Researcher: The site on this Streptomyces anti-sigma factor antagonist mixes greasy leucines with charged arginines, so a nanobody has to cover hydrocarbon while satisfying the polar groups beside it.

The target: MSPMEAVSRTGEARASREDRLLVVNRGGGRPGTVLLTLDGELDHDTVKPLRTALEESTGAARVVVDCSGLRFCDSTGLNVLLRTRLRLLTEGGRMDLAGLRSPVRRIFEITGALNVFRVYDDADAALADTGTGN

The starting nanobody: QVQLQESGGGLVQAGGSLRLSCVASGRSISNHLTVWFRQAPGKERKFVAAIWGELIDYAESVKGRFTISRDNAKNTVHLQMNSLKPEDTAVYYCHSENYREGEEYWGKGTQVTVSS

Modelled complex:
Amino acid sequence: MSPMEAVSRTGEARASREDRLLVVNRGGGRPGTVLLTLDGELDHDTVKPLRTALEESTGAARVVVDCSGLRFCDSTGLNVLLRTRLRLLTEGGRMDLAGLRSPVRRIFEITGALNVFRVYDDADAALADTGTGN
Amino acid sequence: QVQLQESGGGLVQAGGSLRLSCVASGRSISNHLTVWFRQAPGKERKFVAAIWGELIDYAESVKGRFTISRDNAKNTVHLQMNSLKPEDTAVYYCHSENYREGEEYWGKGTQVTVSS
């Protein structure tokens, strides 16, 4: 999928069975940036819509995952995020997280996941940081 | 500052084995995400394997043949490569990072050549 095709998916929504996880592509407001919003629980049973949305974002210069509606995340969810971050790294892109809330934030703290993801207070803050990376 | 040094590459026949090492000098990388990537001539760099805490992951093309492991006492991450194929020929790079500490490092790479 080309970068233009990934950006053209703005507005798409993907849901898990029984709507336990909703993933919406909001667009990042500029070419090459994708904003995905998560609402619900991310686990081995609900991960598919997120995995699909992330695969469709291949080629993006930046993917921001807004976790402000995320109420649960297990190791499968962490693994999908990590694999995508590593894939984007090899392509010269990056993935950032935003809006982590308790209790999910505490899981990220305990597991050390905050050592491997850059996390912004919210999606607006992430999008305002236009490329310093610092 | 941390420096990463890869070693263990070389020429091996198809079906053979090699063990790569990534030794970090300076600070400990025990709480880092450490990743092996590889790059064949004229190709893009590709993910091979990653280790972070108890999380281990492999590219589909190497599952069952490669094993990543960590020796924290020696500040070293290894990649055991078994059942090597000519398509595994590449320069293998070690990457280590801890974003909370502002740390990201790349090694210079080690050549692996698998002949038929």

Modeller: All structures and outcomes here are computed, not measured, and may be mistaken. Numbering is sequential along each chain, and swaps are always in the binder.

Researcher: The opening round is E54D+E97S. E54 has no steady contact, while E97 in CDR3 salt-bridges target R85. Does this damage the interface?

Modeller: No, predicted binding benefits, making this the reference. S97 hydrogen-bonds R85, and D54 stays free. Binder L33 now packs against R85, and binder R45 bonds to target L89's backbone. Serine may leave more room around R85, though neither swap is isolated.

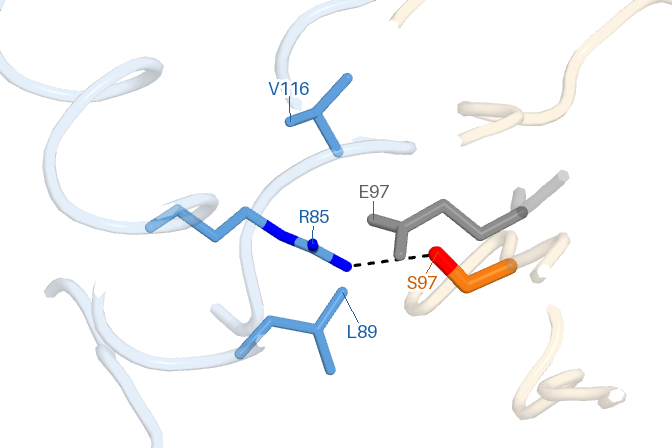
E97S beside target R85, L89 and V116, with the old side chain gray, the new orange and the target blue. Dashes in these pictures mark polar contacts in a single prediction; the text follows the consensus of the predictions, so the two can differ.

Researcher: H95 rests on target L89, which E104 only grazes. Briefly: H95M+E104G and binding?

Modeller: Greatly impairs it, by prediction. No convincing pose emerges. Losing the ring or loosening CDR3 with glycine could be responsible.

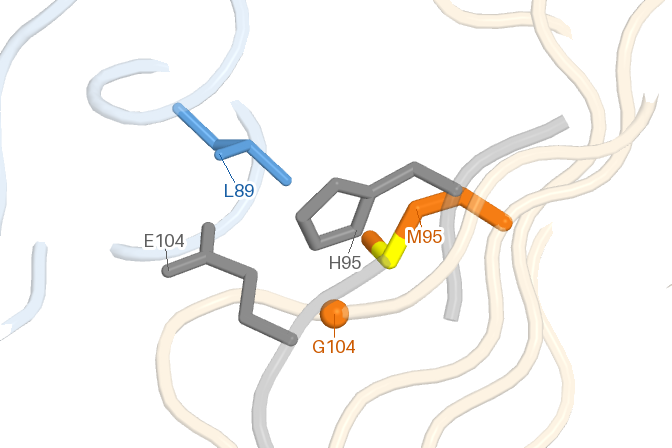
H95M+E104G near target L89.

Researcher: R100 lies against target L114 and N115. Does R100W make a better or worse binder?

Modeller: A far worse one computationally, with no reliable placement. Arginine's flexible chain may suit this loop edge better than a rigid double ring.

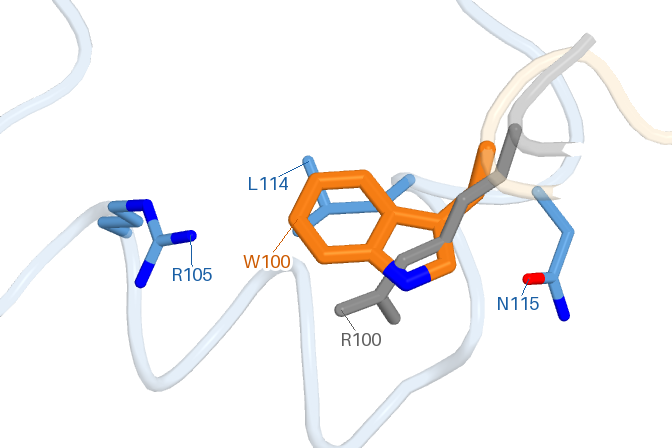
R100W with target R105, L114 and N115.

Researcher: D57 in CDR2 salt-bridges target R83. Y99 hydrogen-bonds target R85, packs on R85, F117 and R118, and pairs backbones with N115. Does D57S+Y99E lose or gain affinity?

Modeller: It gains predicted affinity and becomes the reference. E99 salt-bridges R85 and keeps the backbone pairing, while S57 hydrogen-bonds target N79. Binder N31's backbone reaches N115 and W52 meets target L82, although the L33 and R45 gains vanish. Restoring an acid beside R85 plausibly helps, but the swaps share the credit.

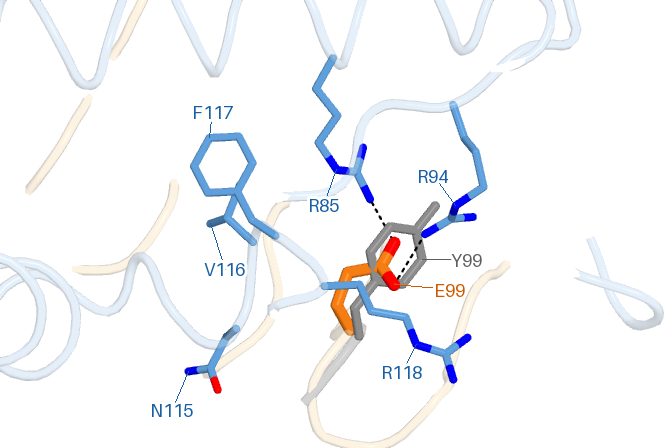
Y99E among target R85, N115, V116, F117 and R118.

Researcher: L55 in CDR2 touches target T111, and S97 bonds to R85. Does L55V+S97F hurt or help?

Modeller: It hurts predicted binding badly, leaving no credible pose. Phenylalanine cannot supply serine's hydrogen bond and may crowd R85, though valine could contribute.

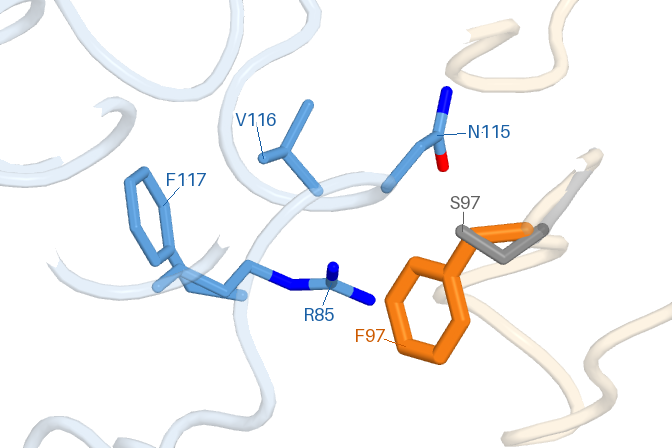
S97F overlaid on the earlier pose, near target R85, N115 and V116.

Researcher: L33 in CDR1 covers target L82 and V116, and R100 touches L114. Does L33S+R100N raise binding?

Modeller: It doesn't; predicted binding falls sharply. S33 hardly reaches V116, and S97 loses R85. New hydrogen bonds, including N100 to L114's backbone and S57 to target R83, apparently cannot replace the greasy cover.

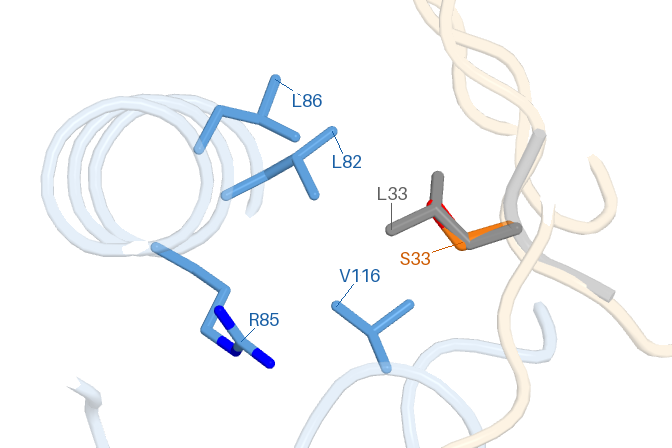
L33S facing target L82, R85, L86 and V116.

Researcher: V35 sits on target L86, and H95 on L89. Does V35W+H95I damage the interface?

Modeller: Yes, binding likely suffers severely, and no pose is dependable. Tryptophan may overfill valine's space against the helix, and the histidine is lost too.

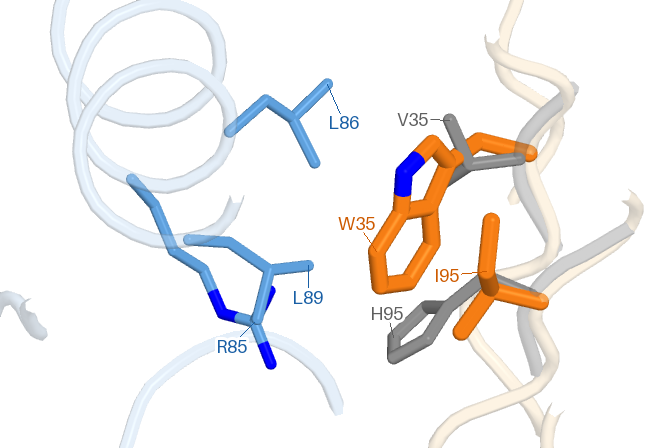
V35W+H95I overlaid on the earlier pose, by target R85, L86 and L89.

Researcher: S57 bonds to target N79, and N98 leans on N115. What does S57N+N98Y do to binding?

Modeller: Impairs it in the prediction, and the binder sits differently. N57 bonds to target T111's backbone, while Y98 finds no lasting partner. The larger side chains may not fit the earlier arrangement.

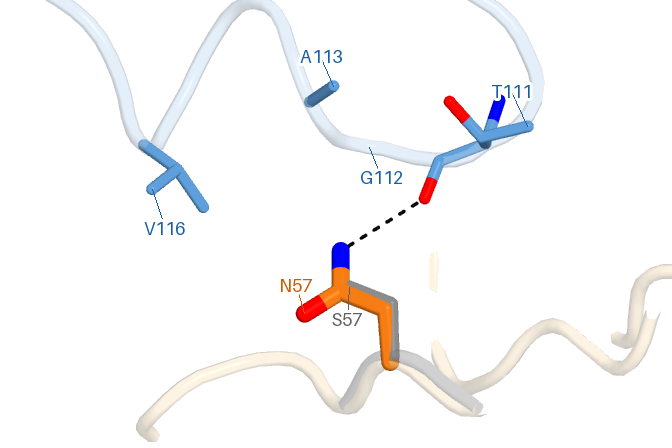
S57N near target T111, G112, A113 and V116, with the old binder overlaid on the new pose.

Researcher: Next is L33D+R100V, where leucine covers target L82 and V116 and arginine touches L114. Better or worse?

Modeller: A much worse predicted binder, with no trustworthy pose. Burying a charge against hydrocarbon is probably costly, and valine lacks arginine's reach.

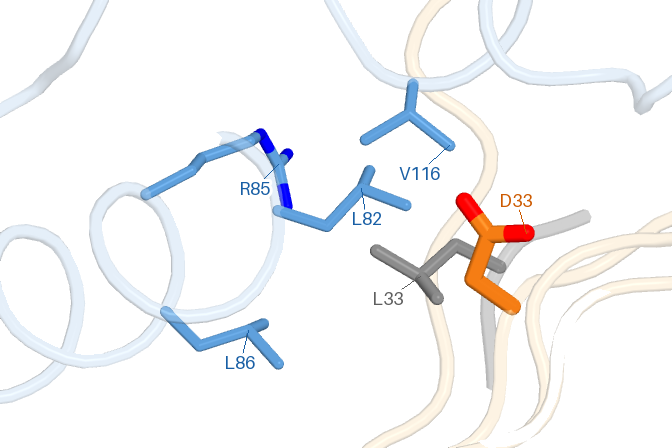
L33D facing target L82, L86 and V116.

Researcher: V35 contacts target L86, and N98 contacts N115. Does V35F+N98H lose or gain affinity?

Modeller: It loses heavily in modelled affinity and finds no settled placement. Both aromatics at 35 accompany large losses, suggesting limited space, but neither comes alone.

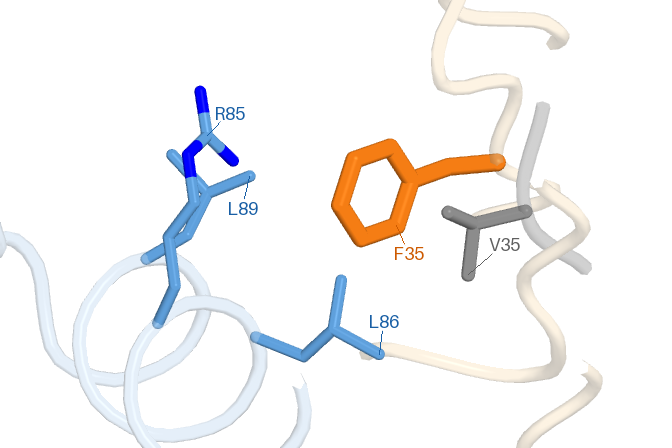
V35F beside target R85, L86 and L89.

Researcher: L55 packs against target T111. Does L55I hurt or help?

Modeller: It helps predicted binding and becomes the reference. I55 has no steady target contact, but binder W52 gains a hydrogen bond to T111's backbone. The benefit looks indirect: moving the side-chain branch may let the tryptophan settle.

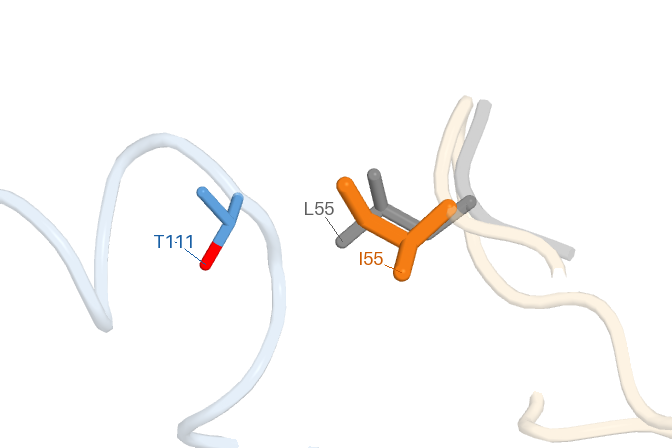
L55I near target T111.

Researcher: N98 touches target N115. E99 salt-bridges R85, pairs backbones with N115, and packs on V116, F117 and R118. Does N98D+E99D raise binding?

Modeller: No, expected binding drops steeply, without a convincing pose. Aspartate keeps the charge at 99 but may be too short to serve R85 and the backbone pairing together. The added acid at 98 could also matter.

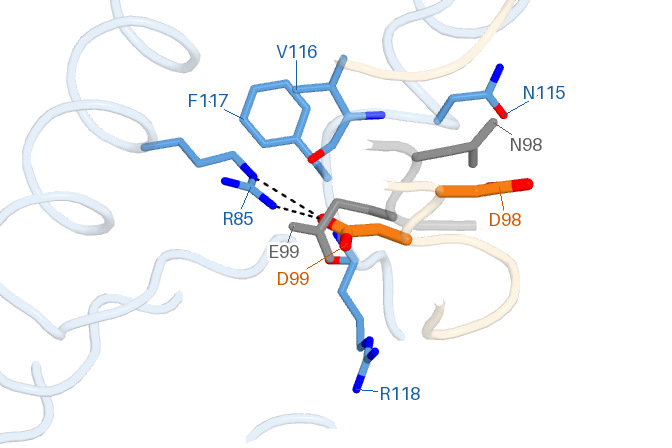
N98D+E99D with target R85, N115, V116 and F117.

Researcher: N31's backbone bonds to target N115, and L33 covers L82 and V116. Is N31F+L33M damaging?

Modeller: Yes, predicted binding suffers greatly. F31 keeps the backbone bond, M33 trades L82 for target R85 and L86, and S57 loses N79. Binder A50 and W52 gain contacts, so the contacts alone don't explain so large a drop.

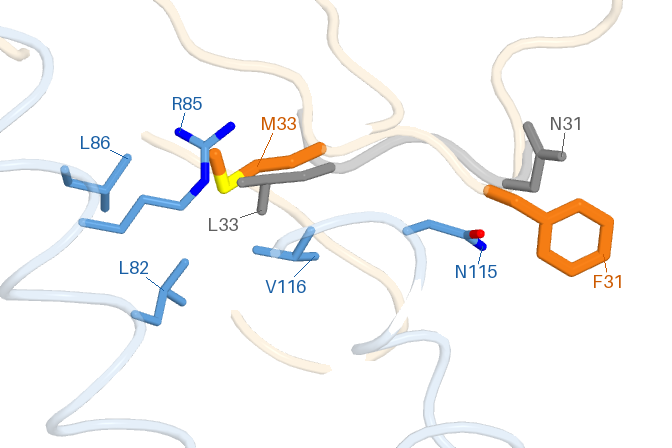
N31F+L33M with target L82, R85, L86, N115 and V116.

Researcher: E101 in CDR3 has no lasting target partner. Briefly: E101L and binding?

Modeller: Essentially no predicted effect, so the reference stays. L101 makes no steady contact either, which probably explains why the chemistry matters little.

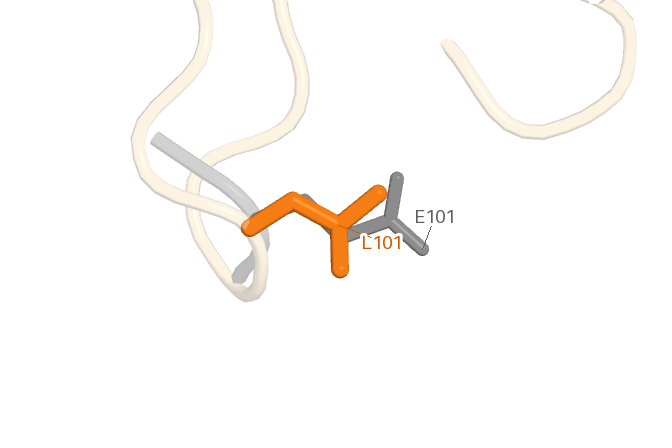
E101L, with no target residue close enough to draw.

Researcher: A50 in CDR2 brushes target L82 and L86, and N98 rests on N115. Is A50S+N98A better or worse?

Modeller: Far worse as modelled, with no reliable pose. A hydroxyl may sit poorly beside leucines, or asparagine may be needed to shape CDR3.

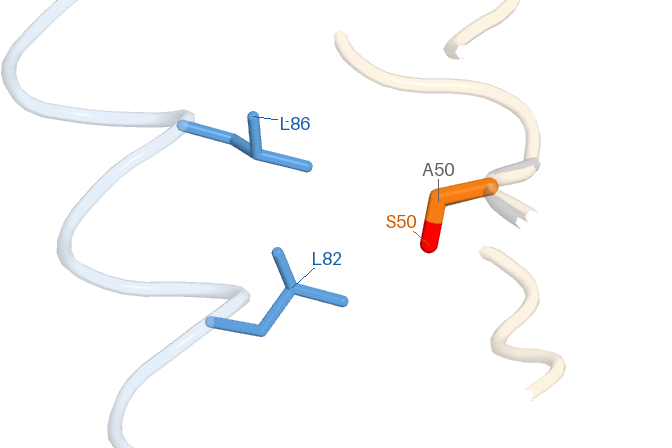
A50S overlaid on the earlier pose, by target L82 and L86.

Researcher: W52 packs on target L82, G112 and V116 and bonds to T111's backbone. E99 holds R85 and the stretch from N115 to R118. Does W52N+E99I lose or gain affinity?

Modeller: It loses much predicted affinity. N52 bonds to G112's backbone and retains V116, but gives up L82. I99 keeps the backbone pairing, yet both it and S97 lose R85. Less hydrophobic cover and an abandoned arginine are the likely costs.

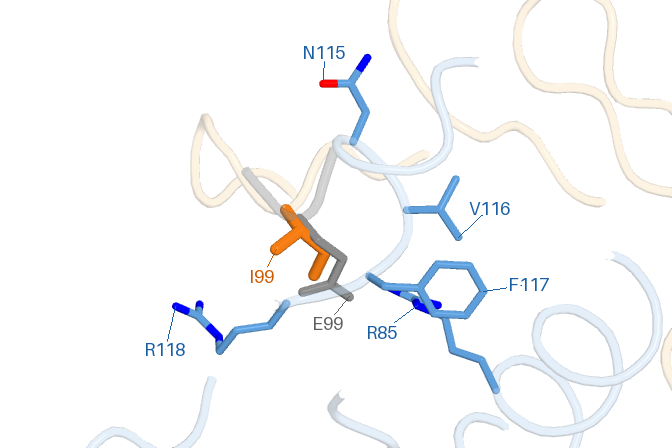
E99I among target R85, N115, V116, F117 and R118.

Researcher: S57 bonds to target N79, and E99 salt-bridges R85. Does S57T+E99Y hurt or help?

Modeller: It hurts substantially in the prediction. T57 packs on target L82 instead of bonding to N79, and binder H95 loses L89. Y99 hydrogen-bonds R85 and target N134's backbone and keeps the N115 pairing. A neutral partner may serve R85 less well, though threonine could share the blame.

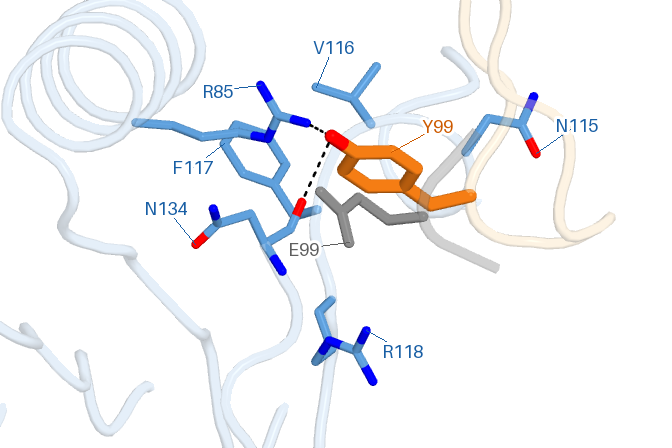
E99Y with target R85, N115, F117 and N134.

Researcher: Which design comes out best overall?

Modeller: The one carrying E54D+L55I+D57S+E97S+Y99E, with a confidently modelled interface and far better predicted binding than the start.

Its sequence: QVQLQESGGGLVQAGGSLRLSCVASGRSISNHLTVWFRQAPGKERKFVAAIWGDIISYAESVKGRFTISRDNAKNTVHLQMNSLKPEDTAVYYCHSSNEREGEEYWGKGTQVTVSS

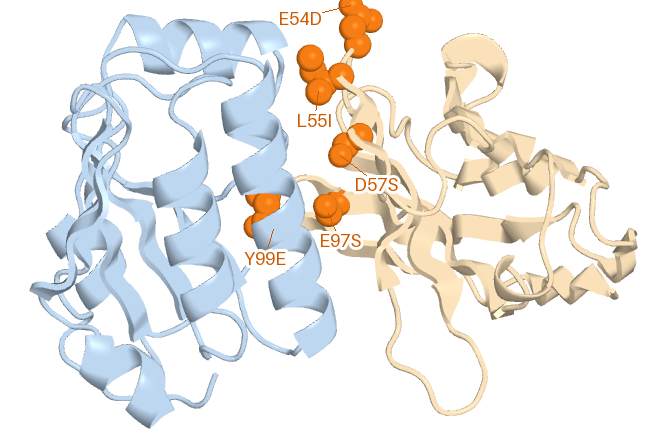
The final complex, target pale blue and binder pale orange, with changed side chains as orange spheres.

Researcher: What does this target want from a binder?

Modeller: The predictions favor fitted hydrophobic cover along its helix: binder L33 and W52 over target L82 and V116, V35 and F47 on L86, and F37 and H95 on L89. Target R85 is best served by glutamate at 99 with a small serine at 97, while binder residues 31 and 99 use their backbones to hold target N115.

Around that core, they favor serine at 57 for target N79, isoleucine at 55 apparently supporting W52, asparagine at 98, and arginine at 100 against target L114, despite the like charge of target R105 nearby. Position 101 tolerates leucine.

They disfavor polar residues at 33 or 52, aromatics at 35 or 97, a shortened or neutral side chain at 99, and tryptophan at 100. Only the last is tested alone, so the other warnings are inferences from paired swaps.